The target is a UVR domain-containing protein from the FCB group of bacteria, possibly a single domain of it. The binding site is a largely helical surface that mixes aromatic and aliphatic side chains with polar and acidic ones.

Target: MNPDISRLLDEWDYTGPDKLIVRKIKGEDGRTRIQMRVDLGILQMEWSNRPDGQRPHGKASLLDHFLDQLEQKKADKGPDAQLNLSHEDCVSLQTESLQYYYRRICMFELESYHEACRDAEHNLQIMEIVRTHAENDDDRLSLEQYRPFVIMHRTRARSLIATDSGDIDKALRHIEEGIEEIETFFRSYDRDDLVKESQELKVLKEMAEEIRKQQPRSEEDQLRAELTEAVENEEFERAAEIRDELKKFDLP

Starting 66-residue minibinder: SEEEDELIARLYALFLVHKYEAIEVYMYEDRDEDGNPIYIIVLITKEGTIIVAIYDKGILRTYIVR

Folding the sequences together gives this model.
């Protein structure tokens, strides 16, 4: 087989770094794969299991290997058993999480939200096993800075799945749960001060606001929302007019 | 290997560009006391935020500078 990929690159243009360039392909073995076009080539990923197609220790992923080891230790030594993940184990898990991140953003681009959710869940489990089982403290905390970002992606995926099924109330509940998860994360690190600056929370709040705009609203609900907006924007003559309109809803 | 470390650092740089919506990215190579490569990634967002990430011994650590 000729290892030169020039024909593949010539027929699939890289149009710049400002757009995610993704496609589904059917491999010669009949399996679906994902390709992401980058400037120097193509990132090819498997549809499921580890994106590079490797089977570390014979398992579907390195995470699965360590989860199996943890279950065996719990069977032997009780529910509080610990793995002792070496620095090298933590580096290998981080490398795996990077692969799952790339597949996750491709899944969002392909509108494959179940698979985006799956890959976000995989990385949250990596973060948790490293946080709780790494031998040294620096490794334990090494992924925590990304936890809100991955929670935000899982939340988006869950909300989009619910929206696609027509269950708008469920979509909003997913977003509210994701917001609470991120706020709890900041609280657990005694950093409630970061809530106001979180881009992840901004994205989720904007997504919820957009979904709410698509719902029918009662006249009273619409007026109360407009009143809040007018007060926040210091439009006090408008606010007084809206309050006068609201008085009709207070009458028996 | 050093070639693998550089490739992984470049993949992390791409991840960070997407995460922070960076409009500029720079990567610098340094060495630790044992001669192992360290990669320093500097990102500038459209809001003007500066983010520094350091890839050292297989671990990426990210700092918001301003």
């Amino acid at each position: 087989m000729n290892p030169d990929i020039s024909r593949l690159l010539d027929e699939w243009d890289y149009t710049g770094p400002d757009k995610l360039i993704v496609r589904k392909i059917k491999g010669e073995d009949g399996r679906t794969r994902i390709q992401m076009r980058v400037d120097l080539g193509i990132l090819q990923m498997e549809w499921s299991n580890r994106p590079d197609g490797q089977r570390p220790h014979g398992k579907a992923s390195l995470l699965d290997h360590f989860l199996d080891q943890l279950e065996q230790k719990k069977a032997d030594k009780g529910p509080d058993a610990q793995l002792n993940l070496s620095h090298e184990d933590c580096v290998s898990l981080q490398t795996e999480s990077l692969q799952y991140y790339y597949r996750r953003i491709c899944m969002f681009e392909l509108e494959s939200y179940h698979e985006a959710c799956r890959d976000a869940e995989h990385n949250l489990q990596i973060m948790e096993i490293v946080r709780t089982h790494a031998e040294n403290d620096d490794d334990r905390l090494s992924l925590e800075q990304y936890r809100p970002f991955v929670i935000m992606h899982r939340t988006r995926a869950r909300s989009l799945i619910a929206t696609d099924s027509g269950d708008i109330d469920k979509a909003l509940r997913h977003i509210e749960e994701g917001i609470e998860e991120i706020e709890t994360f900041f609280r657990s690190y005694d950093r409630d001060d970061l809530v106001k600056e979180s881009q992840e929370l901004k994205v989720l709040k904007e997504m919820a606001e957009e979904i709410r705009k698509q719902q029918p609203r009662s006249e009273e609900d619409q007026l109360r929302a407009e009143l809040t907006e007018a007060v926040e924007n210091e439009e006090f003559e408008r606010a007084a007019e809206i309050r006068d309109e609201l008085k009709k809803f207070d009458l028996p | 290997s050093e070639e693998e470390d550089e490739l992984i650092a470049r993949l992390y740089a791409l991840f960070l560009v997407h995460k922070y919506e960076a409009i500029e990215v720079y990567m610098y190579e340094d060495r630790d006391e044992d001669g192992n490569p360290i990669y320093i990634i500097v990102l500038i967002t459209k809001e003007g935020t500066i983010i520094v990430a350091i890839y050292d011994k297989g671990i990426l650590r990210t700092y918001i500078v301003r």

All structures and outcomes are computed, and none has been tested experimentally.

Initially, Leu11, Tyr12, Leu14, Phe15 and Lys19 of the binder's first helix cover a target patch formed by Leu98, Tyr101, Tyr102, Tyr146 and Phe149. Binder Ile59, on the fourth strand, rests against target His87 and Ser142. Each candidate mutates the incumbent, the best design so far.

What E21H and R61K produce is tighter predicted binding. Binder position 21, in a loop, has no steady target contact before or after. Binder Arg61 grazes target Asp138 and Gln145, and Lys61 grazes only Gln145. These contacts do not explain the gain, but both mutations carry forward.

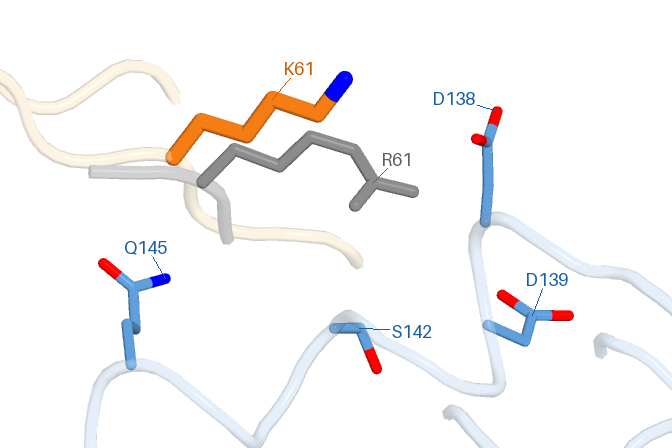
R61K beside target Asp138, Asp139, Ser142 and Gln145, with the old side chain gray, the new one orange and target residues blue. Throughout, dashed lines are the polar contacts of just the one model drawn; the text counts only contacts that most of the models share.

With L14I and K19N, predicted binding suffers badly. In the incumbent, binder Leu14 lies against target Met36 and Tyr102, while Lys19 meets target Phe149 and forms a salt bridge with Glu200. The candidate cannot be placed reliably and is dropped. Short, polar asparagine may cover Phe149 poorly, although neither mutation is isolated.

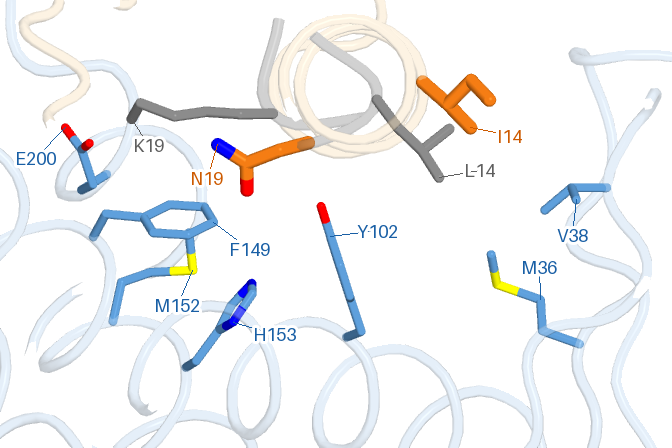
K19N and L14I with target Met36, Tyr102, Phe149 and Glu200.

Calculations indicate that Y12S and I59V strongly disfavor complex formation. Binder Tyr12 had covered target Leu98, and Ile59 had met target His87. Both replacements are smaller and plausibly bury less surface, serine especially. No dependable binding geometry emerges, and the incumbent stands.

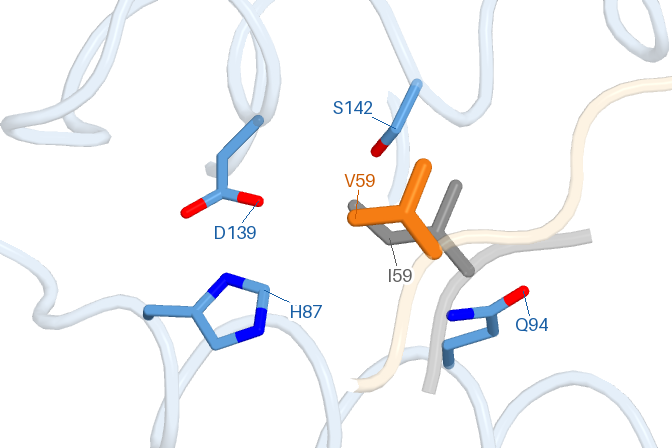
I59V with target His87, Gln94, Asp139 and Ser142.

H18D with K19V is a large predicted improvement on the incumbent. Binder His18 only brushed the target, whereas Asp18 hydrogen-bonds to target Tyr101 and lies against that ring and Phe149. Val19 gives up the salt bridge to target Glu200 but contacts both Tyr146 and Phe149. A hydrogen-bond acceptor beside a compact hydrophobe appears to suit this aromatic cluster, though their contributions cannot be separated.

The surrounding interface also shifts. Binder Leu16, Tyr20 and His21 gain contacts with target Tyr146, Gln145 and Gln199, respectively. Binder Leu14 loosens from target Tyr102, and the backbone hydrogen bonds from binder Phe15 to Tyr102 and binder Lys57 to target His87 disappear. Both mutations are retained.

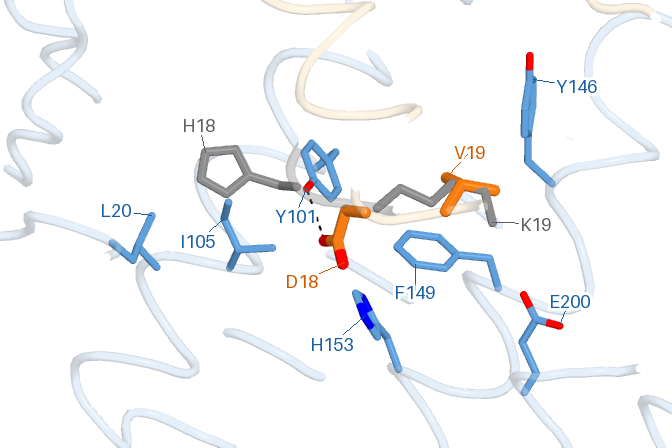
H18D and K19V with target Tyr101, Tyr146, Phe149 and Glu200.

The H21D and G58M form is predicted to grip the target far less tightly. Binder His21 had rested on target Gln199, and Gly58 had skimmed target Val91 and Gln94. Methionine may crowd that close approach or strain the loop, and aspartate may be unwelcome near target Glu200. The complex is too uncertain to tell, and neither is kept.

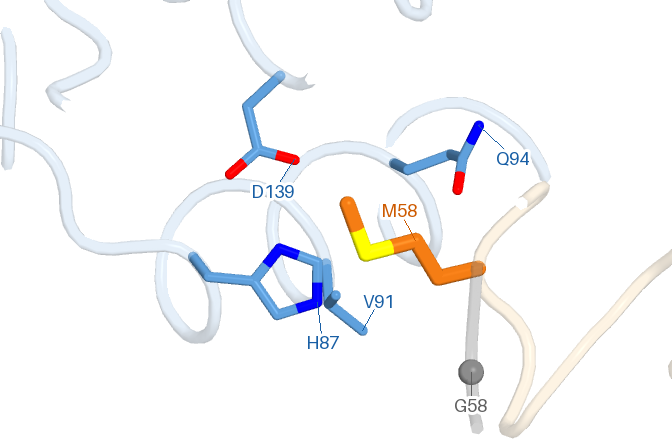
G58M, laid onto the incumbent's pose, with target His87, Val91, Gln94 and Asp139.

The predicted effect of L7M and F15L on binding is strongly negative. Binder Leu7 has no steady target contact, whereas Phe15 nestles among target Leu98, Tyr101, Tyr146 and Phe149. Losing this central ring is the likelier cause, since leucine is smaller and cannot make aromatic interactions. The candidate finds no reliable orientation and is discarded.

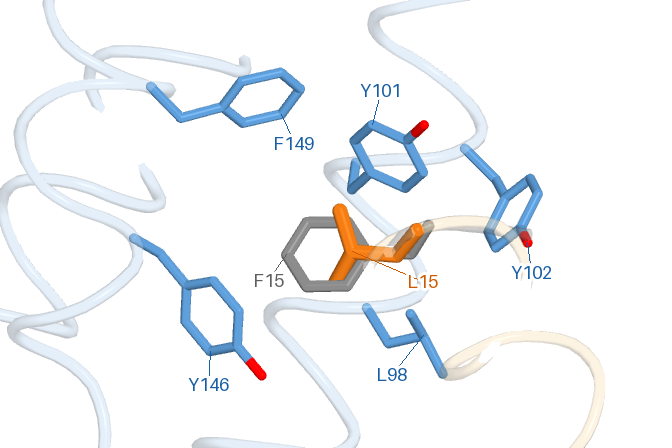
F15L with target Leu98, Tyr101, Tyr102, Tyr146 and Phe149.

What Y12H and L14I produce is much weaker predicted binding, without a credible docked structure. In the incumbent, which stays, binder Tyr12 covers target Gln94 and Leu98, while Leu14 only grazes target Tyr101 and Tyr102. Histidine's smaller, more polar ring may shield Leu98 poorly, though the isoleucine could contribute.

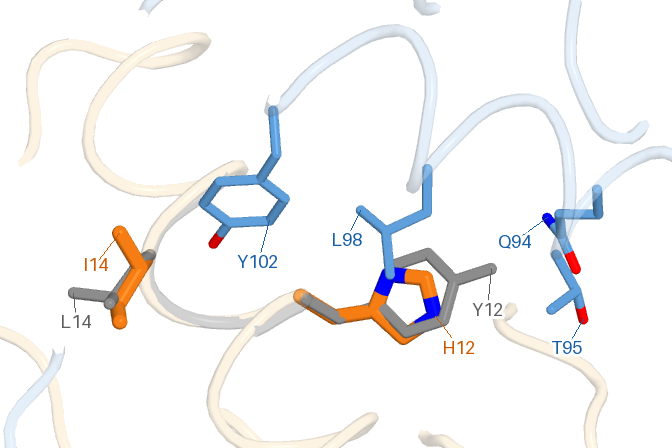
Y12H and L14I, laid onto the incumbent's pose, with target Gln94, Thr95, Leu98 and Tyr102.

With Y12L and D18Q, modelled binding suffers severely. Leucine removes the binder ring that covers target Gln94 and Leu98. Glutamine is longer than Asp18 and uncharged, so it may not reproduce the hydrogen bond to target Tyr101. Either could explain why no trustworthy complex forms, and both are rejected.

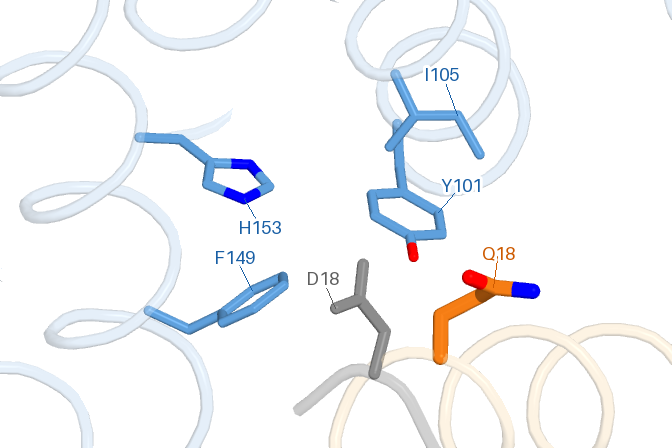
D18Q with target Tyr101, Ile105, Phe149 and His153.

Calculations indicate that L7K and H21K disfavor complex formation. Binder Lys7 reaches target Leu40, where Leu7 had no steady partner, and Lys21 keeps the contact that His21 made with target Gln199. The contacts do not account for the decline, and the incumbent holds despite the candidate's added contact.

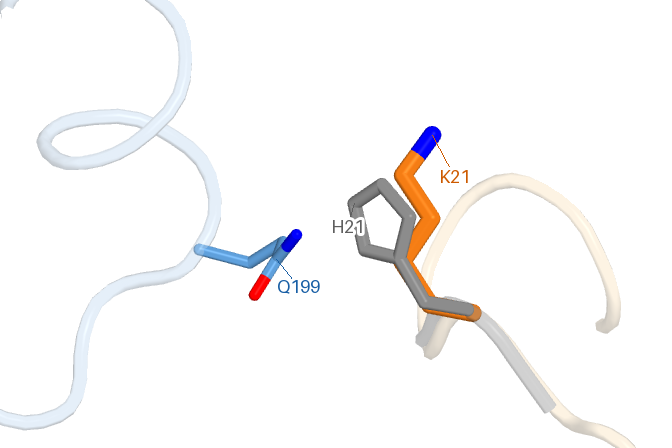
H21K with target Gln199.

Y12W with I59M is a predicted improvement on the incumbent. Binder Trp12 covers the same target residues as tyrosine, Gln94 and Leu98, with a broader ring. Binder Ile59 had met target Val91 and Gln94, and the longer, flexible Met59 also reaches His87 and Cys90. Fuller nonpolar coverage is a plausible explanation, and the pair carries forward.

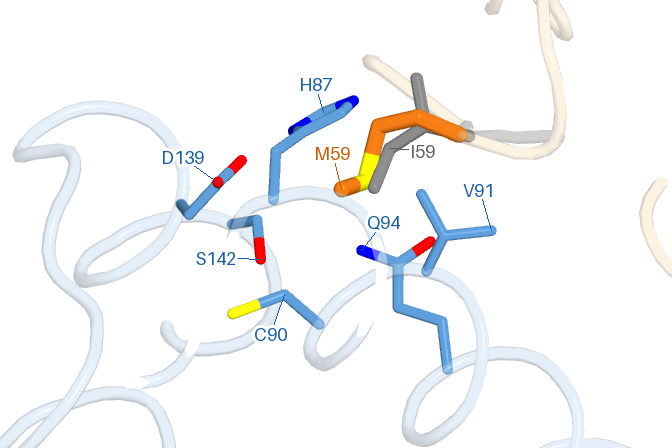
I59M with target His87, Cys90, Val91 and Gln94.

The L11Y and L16V form is expected to grip the target far less tightly. Binder Leu11 sits against target Leu43 and Tyr102, with a backbone hydrogen bond to the latter, and Leu16 rests on target Tyr146. Tyrosine may be too bulky for the first site, and valine too short for the second. The candidate's placement is unresolved, and it is set aside.

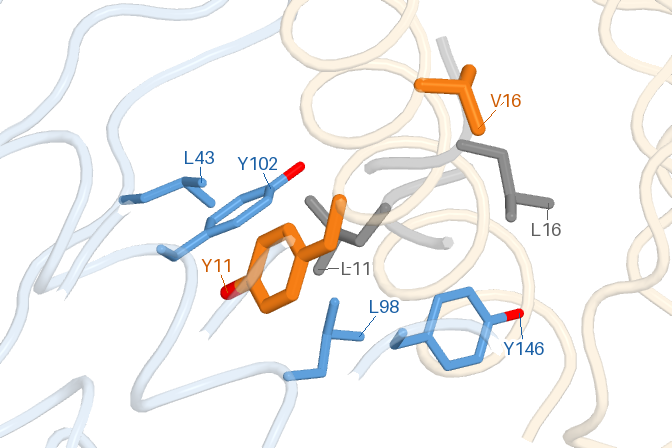
L11Y and L16V with target Leu43, Leu98, Tyr102 and Tyr146.

The computed effect of L14R and E47D on binding is strongly negative. Binder Arg14 skims target Met36 and Tyr102, much as Leu14 skimmed Tyr101 and Tyr102, and position 47 has no steady contact either way. Binder Asp18, however, loses its packing against target Tyr101. A long, charged residue beside this nonpolar patch may unsettle the helix, but the contacts explain the size of the loss poorly. Neither mutation is kept.

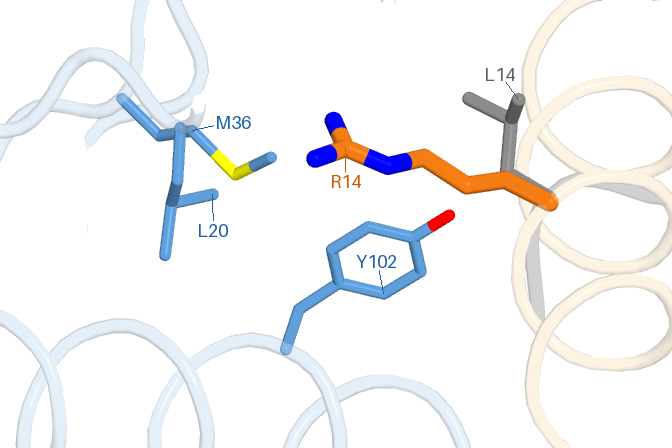
L14R with target Leu20, Met36 and Tyr102.

What L14I and M59I produce is weaker predicted binding, leaving the incumbent in place. Binder Ile14 sits more firmly on target Tyr102 than leucine did. Ile59, however, loses target Cys90, and binder Leu60 loses its backbone hydrogen bond to target Gln94, suggesting that methionine seats the strand better. The complex remains defined, so L14I alone may not explain the severe losses in earlier candidates containing it.

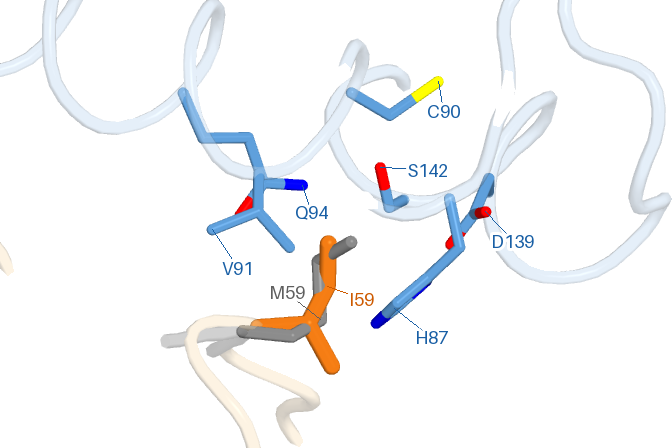
M59I with target His87, Cys90, Val91 and Gln94.

With R10Q and M59V, predicted binding suffers. Binder Arg10 forms a salt bridge with target Asp39, whereas neutral Gln10 only brushes target Leu40 and Tyr102. Val59 keeps target Val91 but loses His87, Cys90 and Gln94. Both the lost charge pair and the shorter reach probably matter, and the incumbent remains.

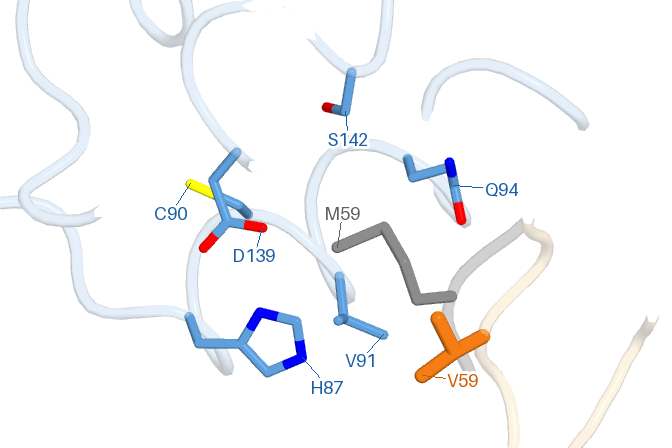
M59V with target His87, Cys90, Val91 and Gln94.

Calculations indicate that L11N and L16A strongly disfavor complex formation. Asparagine puts a polar amide where binder Leu11 met target Leu43 and Tyr102, and alanine removes most of the side chain that covered target Tyr146. Loss of nonpolar surface may explain why the candidate has no convincing placement. It is not adopted.

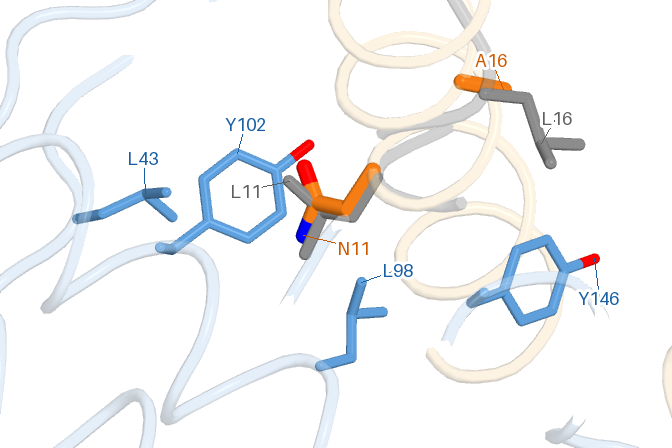
L11N and L16A, laid onto the incumbent's pose, with target Leu43, Leu98, Tyr102 and Tyr146.

The best design overall carries Y12W, H18D, K19V, E21H, I59M and R61K. Its interface is modelled with confidence, and its predicted binding is far better than that of the starting design.

Final sequence: SEEEDELIARLWALFLVDVYHAIEVYMYEDRDEDGNPIYIIVLITKEGTIIVAIYDKGMLKTYIVR

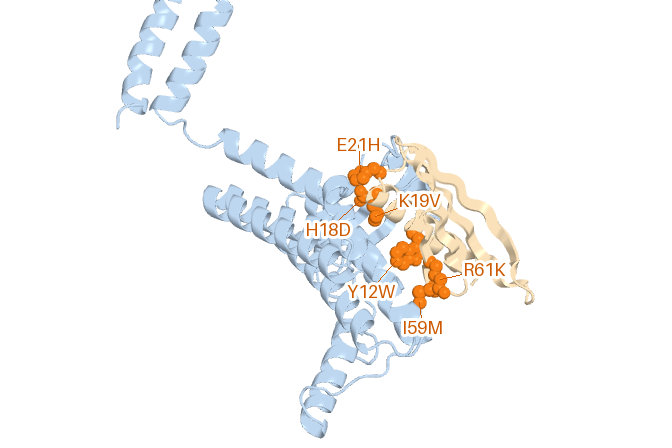
The whole final complex, with the target pale blue, the binder pale orange and side chains that differ from the start as orange spheres.

Because the mutations come in pairs, preferences at single positions are inferences. The predictions favor a binder helix that covers the target's aromatic patch with phenylalanine at 15, a large aromatic such as tryptophan at 12, and leucines at 11 and 16. They also favor aspartate at 18 to hydrogen-bond with target Tyr101, together with a compact hydrophobe at 19 against Tyr146 and Phe149.

At the edges, the favored design pairs binder Arg10 with target Asp39, Tyr20 with Gln145, and His21 with Gln199. On the strand, a long, flexible methionine at 59 spans target His87, Cys90, Val91 and Gln94, flanked by hydrogen bonds from the binder's Leu60 backbone to target Gln94 and from binder Thr62 to target Tyr146.

The predictions argue against smaller or more polar residues at binder positions 11, 12, 15 and 16, and against shorter side chains at 59. Added bulk at 11 or 58, glutamine at 18 and a positive charge at 14 are also best avoided.